# Designing a helical minibinder against a galectin

The site on this galectin is a mostly β-strand surface where nonpolar side chains lie among carboxylates and exposed backbone groups. A binder has to cover the nonpolar parts while repaying every polar group for the water it displaces. The starting design is a 75-residue minibinder that meets the site with helices 1 and 3.

Target sequence: MKITLNGKIGEHLVTFESDLGHGAAHWQDNKPLSNTSYHIELEINDFFEWGKNITLAEKHNCSINLIDNHIVFNAKVISCEEQGLLVLSLGKDIIFIEASHSCDIGSYVSFFTTPDNVMLHPIEL

Starting binder: NERKRRFSLGRLFMREATIVLRRRRAEGNVDEEEIYEILQEALEEVAREEGATPSQRRMLEKIKGEAFDFFLANQ

Structure prediction before any mutation:
């Protein structure tokens, strides 16, 4: 995904804008920030328990929202495994999350975590 | 455990495929056959390098099918 960096909130924590909305995450590169726009791969390192930090979404769209100290995702399930591996579309990207159980393909899910559990890996295209 | 293993394989497969696909799209148009070949090559490489079991390979084949449809629709 393409993002614009618009702030730092810690040593490795950045804020960013994207076509899907505003977020915060851990920057996974030691190089000095030379640009404001980057192509990135998004990785989510958390465990999602249904009814606690993941639910079926009310809105059928993809979004990223930073709310207080949490980052909230809205995404579509494009594949899943019985053991709770969810493959999600997030705009034009595919991401993976680990959940307590599976759900139907085509469902929209809303889930949240903290910026420390979200990794931005810059990609040179 | 098996759960974490499957998660790691799926992520690695999709990472490999997505990077190659994005690079090719930056160079020009990518047709349906090329999307399929990129996904197939990434699957074969990850399955070989990581020593995927037959069950784990079936999971990757399922993800490949869904990812193919997704990448085709999101040109």
């Amino acid at each position: 995904m393409k993002i614009t960096l618009n702030g730092k909130i810690g040593e490795h924590l950045v804020t960013f804008e994207s076509d899907l909305g505003h977020g915060a995450a851990h920057w996974q590169d030691n190089k000095p920030l030379s640009n404001t726009s980057y192509h990135i791969e998004l990785e989510i390192n958390d465990f999602f328990e249904w009814g606690k930090n993941i639910t079926l979404a009310e809105k059928h769209n993809c979004s990223i929202n930073l709310i207080d100290n949490h980052i909230v995702f809205n995404a579509k399930v494009i594949s899943c495994e019985e053991q709770g591996l969810l493959v999600l579309s997030l705009g034009k990207d595919i991401i993976f999350i680990e959940a307590s159980h599976s759900c139907d393909i085509g469902s929209y899910v809303s889930f949240f975590t903290t910026p420390d559990n979200v990794m931005l890996h810059p990609i040179e295209l | 455990n098996e759960r974490k293993r499957r998660f790691s394989l799926g992520r690695l497969f999709m990472r490999e495929a997505t990077i190659v696909l994005r690079r090719r799209r930056a160079e020009g148009n990518v047709d349906e056959e090329e999307i399929y070949e990129i996904l197939q090559e990434a699957l074969e490489e990850v399955a070989r390098e990581e020593g995927a079991t037959p069950s784990q390979r079936r999971m990757l084949e399922k993800i490949k099918g869904e990812a193919f449809d997704f990448f085709l629709a999101n040109q």

All structures and binding outcomes here are model predictions, and experiments might show otherwise. Each mutant is made from and compared with the parent, meaning the best design up to that point. Substitutions are always in the binder.

## 1. R22L

In helix 1, R22 forms a salt bridge with target D93, hydrogen-bonds to the I40 backbone and rests against L125. The predicted binding outcome for R22L, relative to the parent, is a gain.

L22 keeps only the L125 contact, while binder I19 reaches target I123 and binder R23 bonds to the target's E124 backbone. Leucine may suit this nonpolar neighbor at a lower desolvation cost than arginine. R22L is carried forward.

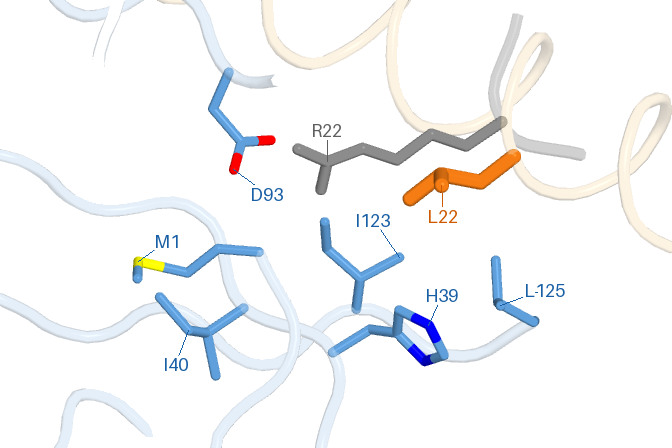
R22L near target I40, D93 and L125, with the old side chain gray, the new one orange and target residues blue. In every panel, a dashed line is a polar contact in that particular model; only those that persist from model to model count as bonds in the text.

## 2. F70H

F70, in helix 3, lies against target S89, K92, D93 and I94. One would expect the F70H mutant to bind more tightly than the parent.

H70 retains most of that packing and adds hydrogen bonds to target S89 and the K92 backbone. Imidazole probably fits because it offers a flat ring with polar atoms to a partly polar patch. F70H joins the parent.

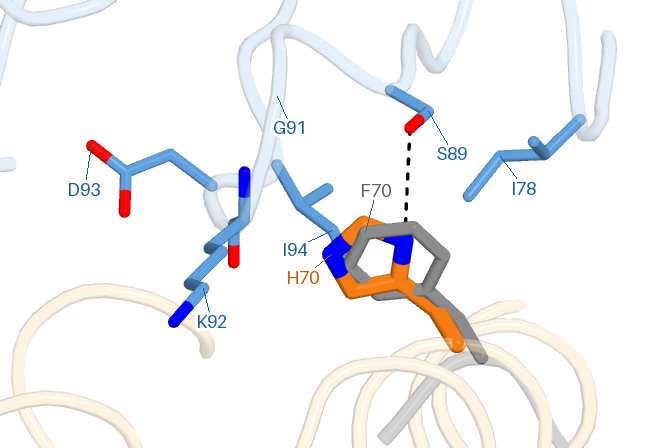
F70H beside target S89, K92, D93 and I94.

## 3. M14F

M14, in helix 1, covers target I94 and F96. With M14F in place, the target is predicted to be engaged worse than by the parent.

F14 touches the same residues, so the contacts alone do not explain the loss. A rigid aromatic ring may be too bulky here. M14 stays.

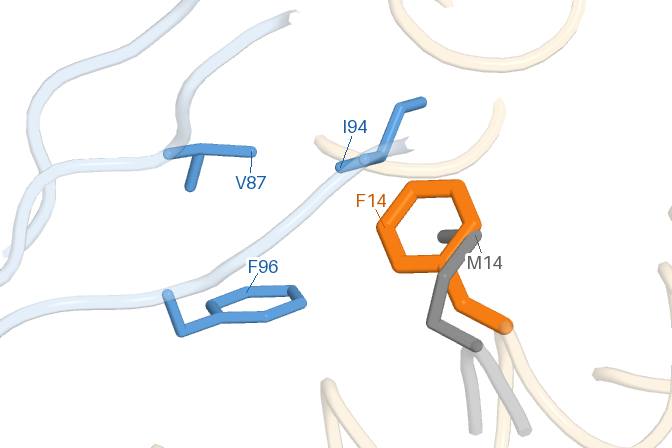
M14F with target V87, I94 and F96.

## 4. R3S

R3, at the start of helix 1, hydrogen-bonds to the target's Q83 backbone and leans on E98. For R3S, the computed outcome against the parent is a wash.

S3 hydrogen-bonds to target E98 instead, which suggests that a short polar side chain can suffice. The parent keeps R3.

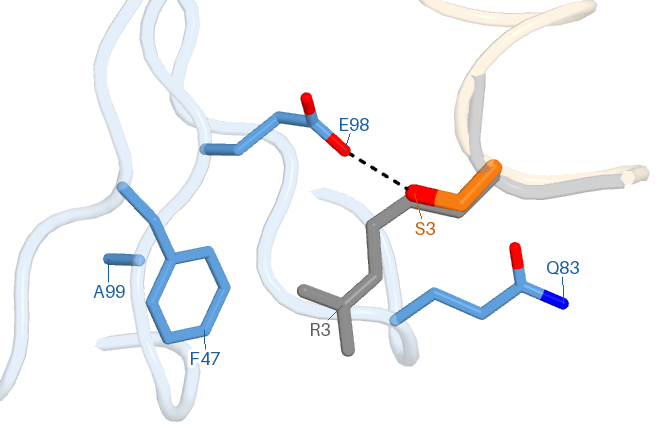
R3S near target F47, Q83 and E98.

## 5. F71Q

F71, in helix 3, only grazes target K92 and I94. The F71Q mutant is expected to bind far more weakly than the parent.

The mutant cannot be placed reliably on the target. Such light contacts hardly explain this, so the ring may also support the binder's own fold. F71 is retained.

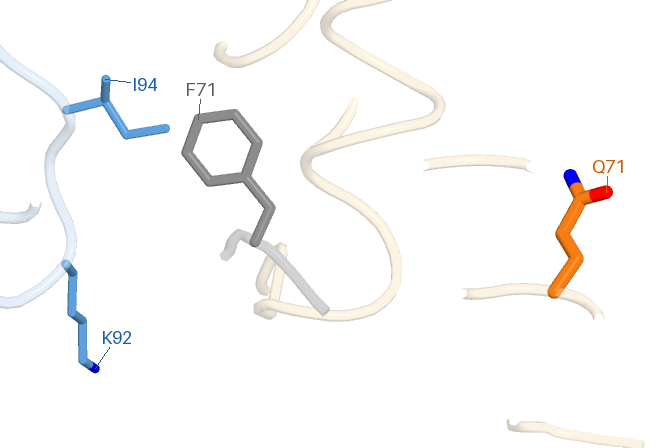
F71Q near target K92 and I94, with the mutant laid onto the parent's pose.

## 6. K62L

K62, in helix 3, donates a hydrogen bond to the target's C80 backbone. With K62L, modelled engagement of the target is much worse than the parent's.

L62 finds no lasting partner, and the distant binder L22 loses target H39 and L125. The lysine's bond, which leucine cannot make, may help seat the whole binder. K62 stays.

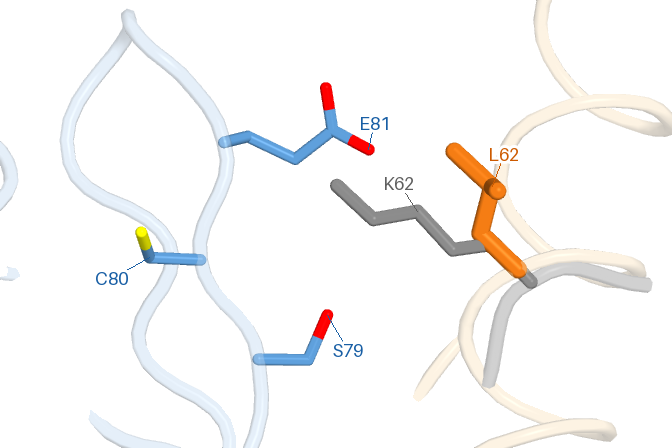
K62L beside target S79, C80 and E81.

## 7. R15E

R15, in helix 1, lies along target E41 and forms a salt bridge with it. The predicted outcome for R15E is a loss relative to the parent.

E15 makes little contact with target E41, and binder R11 loses its own salt bridge to that residue. Repulsion between carboxylates is the likely cause. R15E is dropped.

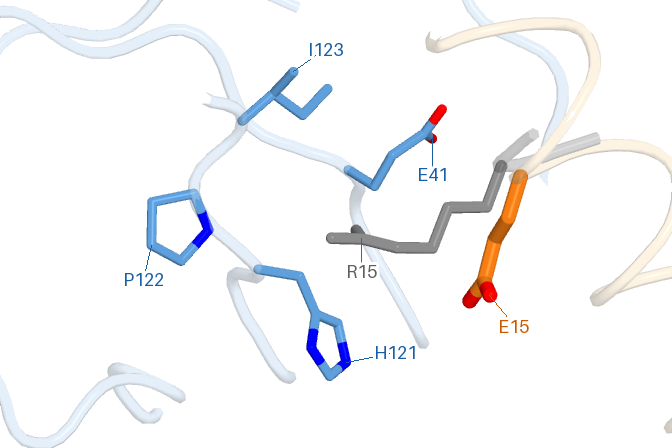
R15E with target E41, H121 and P122.

## 8. F7K

F7, in helix 1, sits against target L85, F96, I97 and E98. One would expect F7K to bind the target more tightly than the parent does.

K7 still lies across target L85, F96 and E98, and adds a salt bridge to E98 and a hydrogen bond to the I44 backbone. Its methylenes seem to cover the nonpolar surface while its amine satisfies polar groups that phenylalanine cannot. F7K is carried forward.

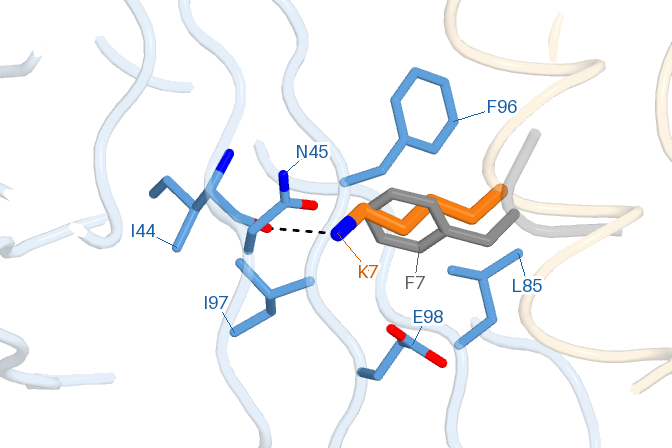
F7K among target I44, L85, F96 and E98.

## 9. K7L/R11H

K7 makes the contacts just described, while R11, a turn further along, forms salt bridges with target E41 and E43 and touches F96. With K7L/R11H in place, the target is predicted to be engaged far worse than by the parent.

L7 contacts target L85, F96 and I97 but makes no polar bonds. H11 hydrogen-bonds to target E41 and touches E43, without salt bridges. Removing positive charge from this acidic region probably hurts, though the effects of the substitutions cannot be separated. Neither is kept.

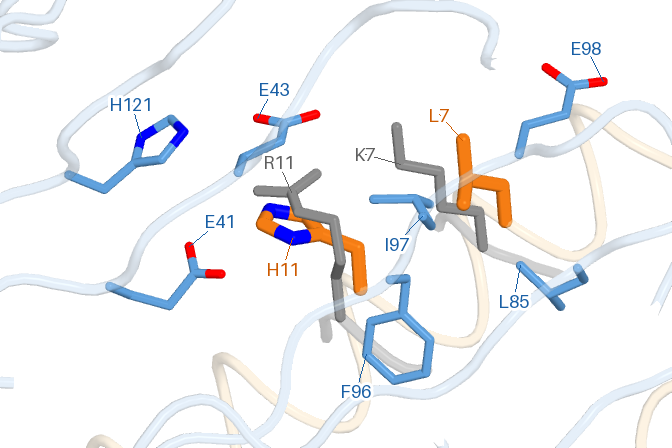
K7L/R11H facing target E41, E43, L85, F96 and E98.

## 10. K4R

K4, in helix 1, forms a salt bridge with target E98. Measured against the parent's prediction, the computed outcome for K4R is a wash.

R4 only brushes target E98, so this bridge appears to contribute little. K4 remains.

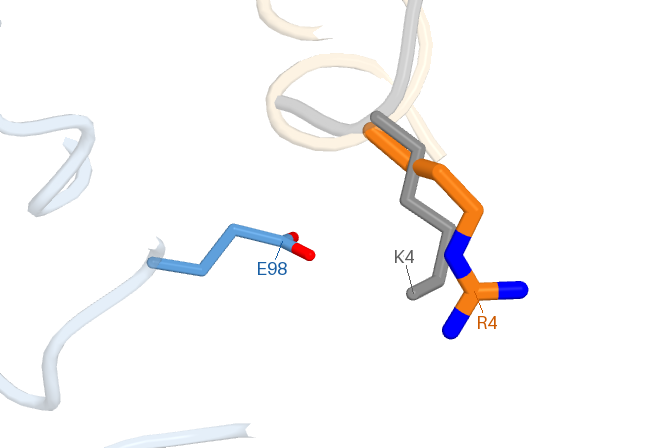
K4R next to target E98.

## 11. A67G

A67, in helix 3, makes marginal contact with target I94. The A67G mutant is expected to bind much more weakly than the parent.

No dependable bound arrangement emerges. Glycine may destabilize the helix that presents H70 and F71, or leave a gap where the methyl group sat. A67 stays.

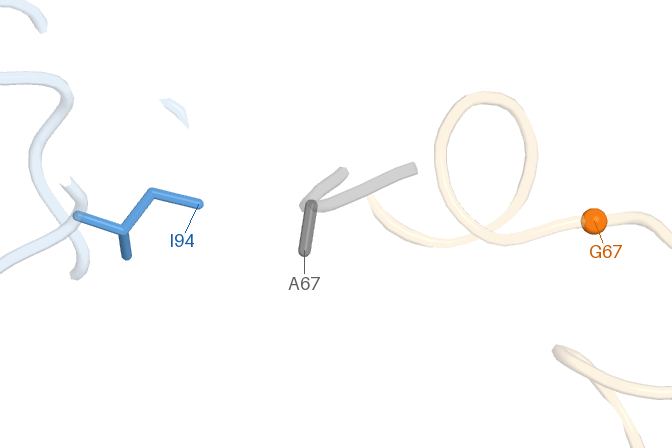
A67G near target I94, with the mutant superimposed on the parent's pose.

## 12. R15H/E66Q

R15 pairs with target E41 and hydrogen-bonds to the P122 backbone, while E66, in helix 3, rests on target I78. With R15H/E66Q, the target is predicted to be engaged about as well as by the parent.

H15 touches and hydrogen-bonds to target E41, and Q66 keeps the I78 contact. Taken with R15E, this suggests that position 15 accepts a hydrogen-bond donor but not an acid, although E66Q could mask a cost. The parent is unchanged.

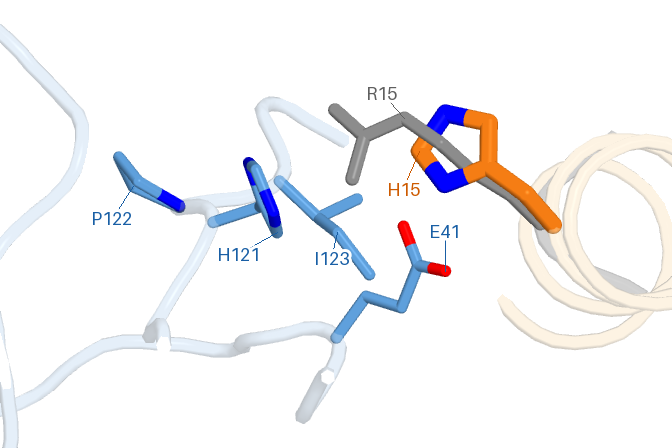
R15H, from R15H/E66Q, with target E41, H121 and P122.

## 13. M14I/T18V

M14 covers target I94 and F96, and T18, one turn along helix 1, grazes target I123. The predicted outcome for M14I/T18V, compared with the parent, is a gain.

I14 and V18 have the same partners as before, and binder F71 now settles against target I94. Compact, branched aliphatic side chains may fit this nonpolar stretch better, but neither substitution can be credited alone. Both are carried forward.

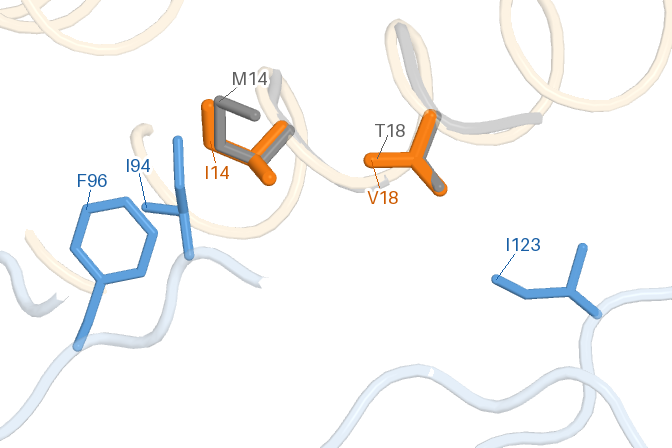
M14I/T18V with target I94, F96 and I123.

## 14. K64F

K64, in helix 3, has no consistent contact with the target. One would expect the K64F mutant to bind about as tightly as the parent.

F64 also stays clear of the target, which probably explains the indifference. K64 is retained.

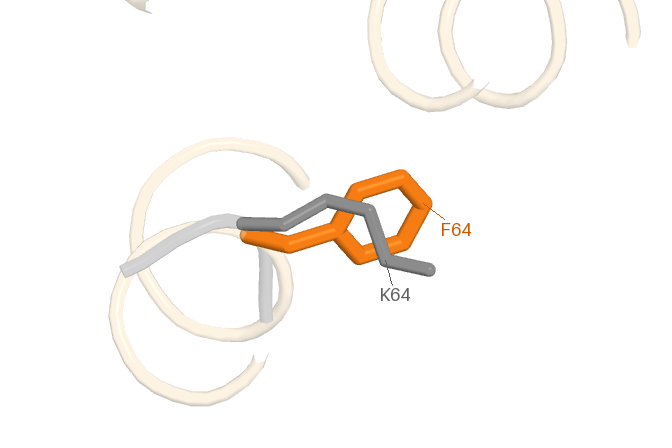
K64F, with no target residue close enough to be drawn.

## 15. K4H

K4 still has its salt bridge to target E98. With K4H in place, modelled engagement roughly matches the parent's.

H4 hydrogen-bonds to target E98 through both side chain and backbone, while binder K7 loses its salt bridge there. These changes may offset each other, and position 4 again looks tolerant. K4 stays.

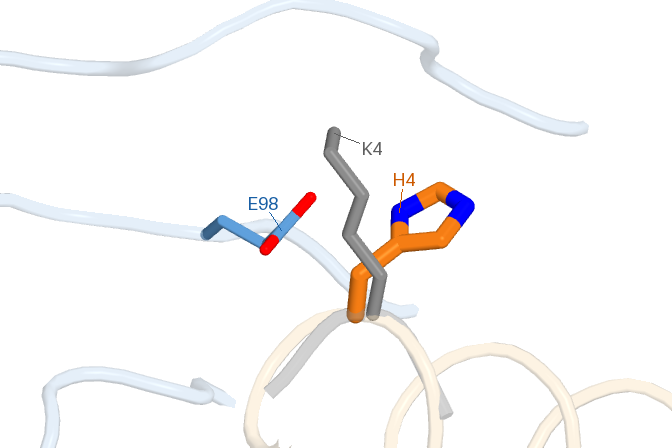
K4H beside target E98.

## 16. R6N

R6, in helix 1, forms a salt bridge with target E81. The predicted outcome for R6N against the parent is a wash.

N6 only skims target L85, but binder K62 takes over the bridge to target E81, which may compensate. R6 is kept.

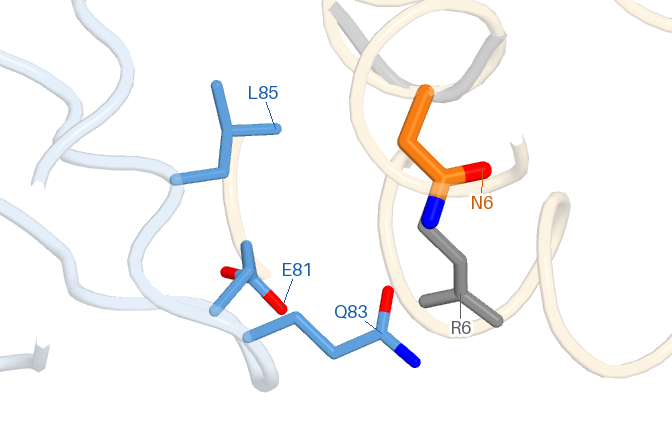
R6N near target E81, Q83 and L85.

## The final design

The best design is the one from mutant 13, carrying F7K/M14I/T18V/R22L/F70H. It is predicted to bind far better than the starting design, and its interface is modelled with confidence.

Final binder: NERKRRKSLGRLFIREAVIVLLRRRAEGNVDEEEIYEILQEALEEVAREEGATPSQRRMLEKIKGEAFDHFLANQ

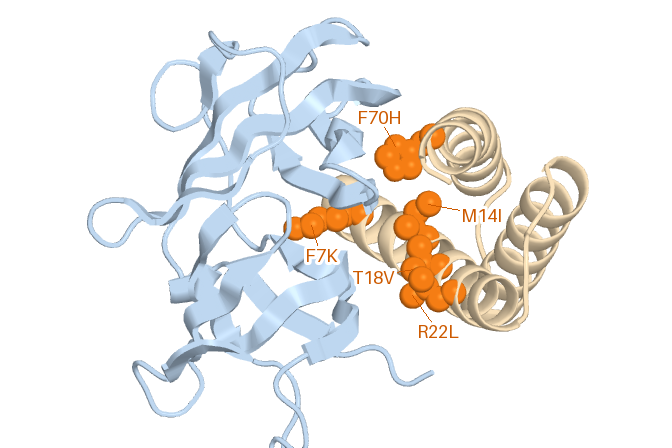
The final complex, with the target pale blue, the binder pale orange and side chains that differ from the start as orange spheres.

## What this target wants

The predictions favor nonpolar coverage of target I94 and F96, bordered by side chains that reach carboxylates and backbone groups. On binder helix 1, this means lysine at 7 for target E98 and the I44 backbone, arginine at 11 for target E41 and E43, and a donor at 15 for E41. Aliphatic residues suit the rest of that face: isoleucine at 14 together with valine at 18, and leucine at 22 against target L125.

On binder helix 3, they favor lysine at 62 for the target's C80 backbone and histidine at 70 for target S89 and K92. Binder A67 and F71 are worth preserving despite their modest contacts. Binder I63 lies against target V87 and F96 but is untested, while positions 3, 4, 6 and 64 tolerate the substitutions tried.

The predictions argue against an aromatic ring at binder position 14, an acid at 15, leucine at 62, glycine at 67, glutamine at 71, and removing the positive charges at 7 and 11 together.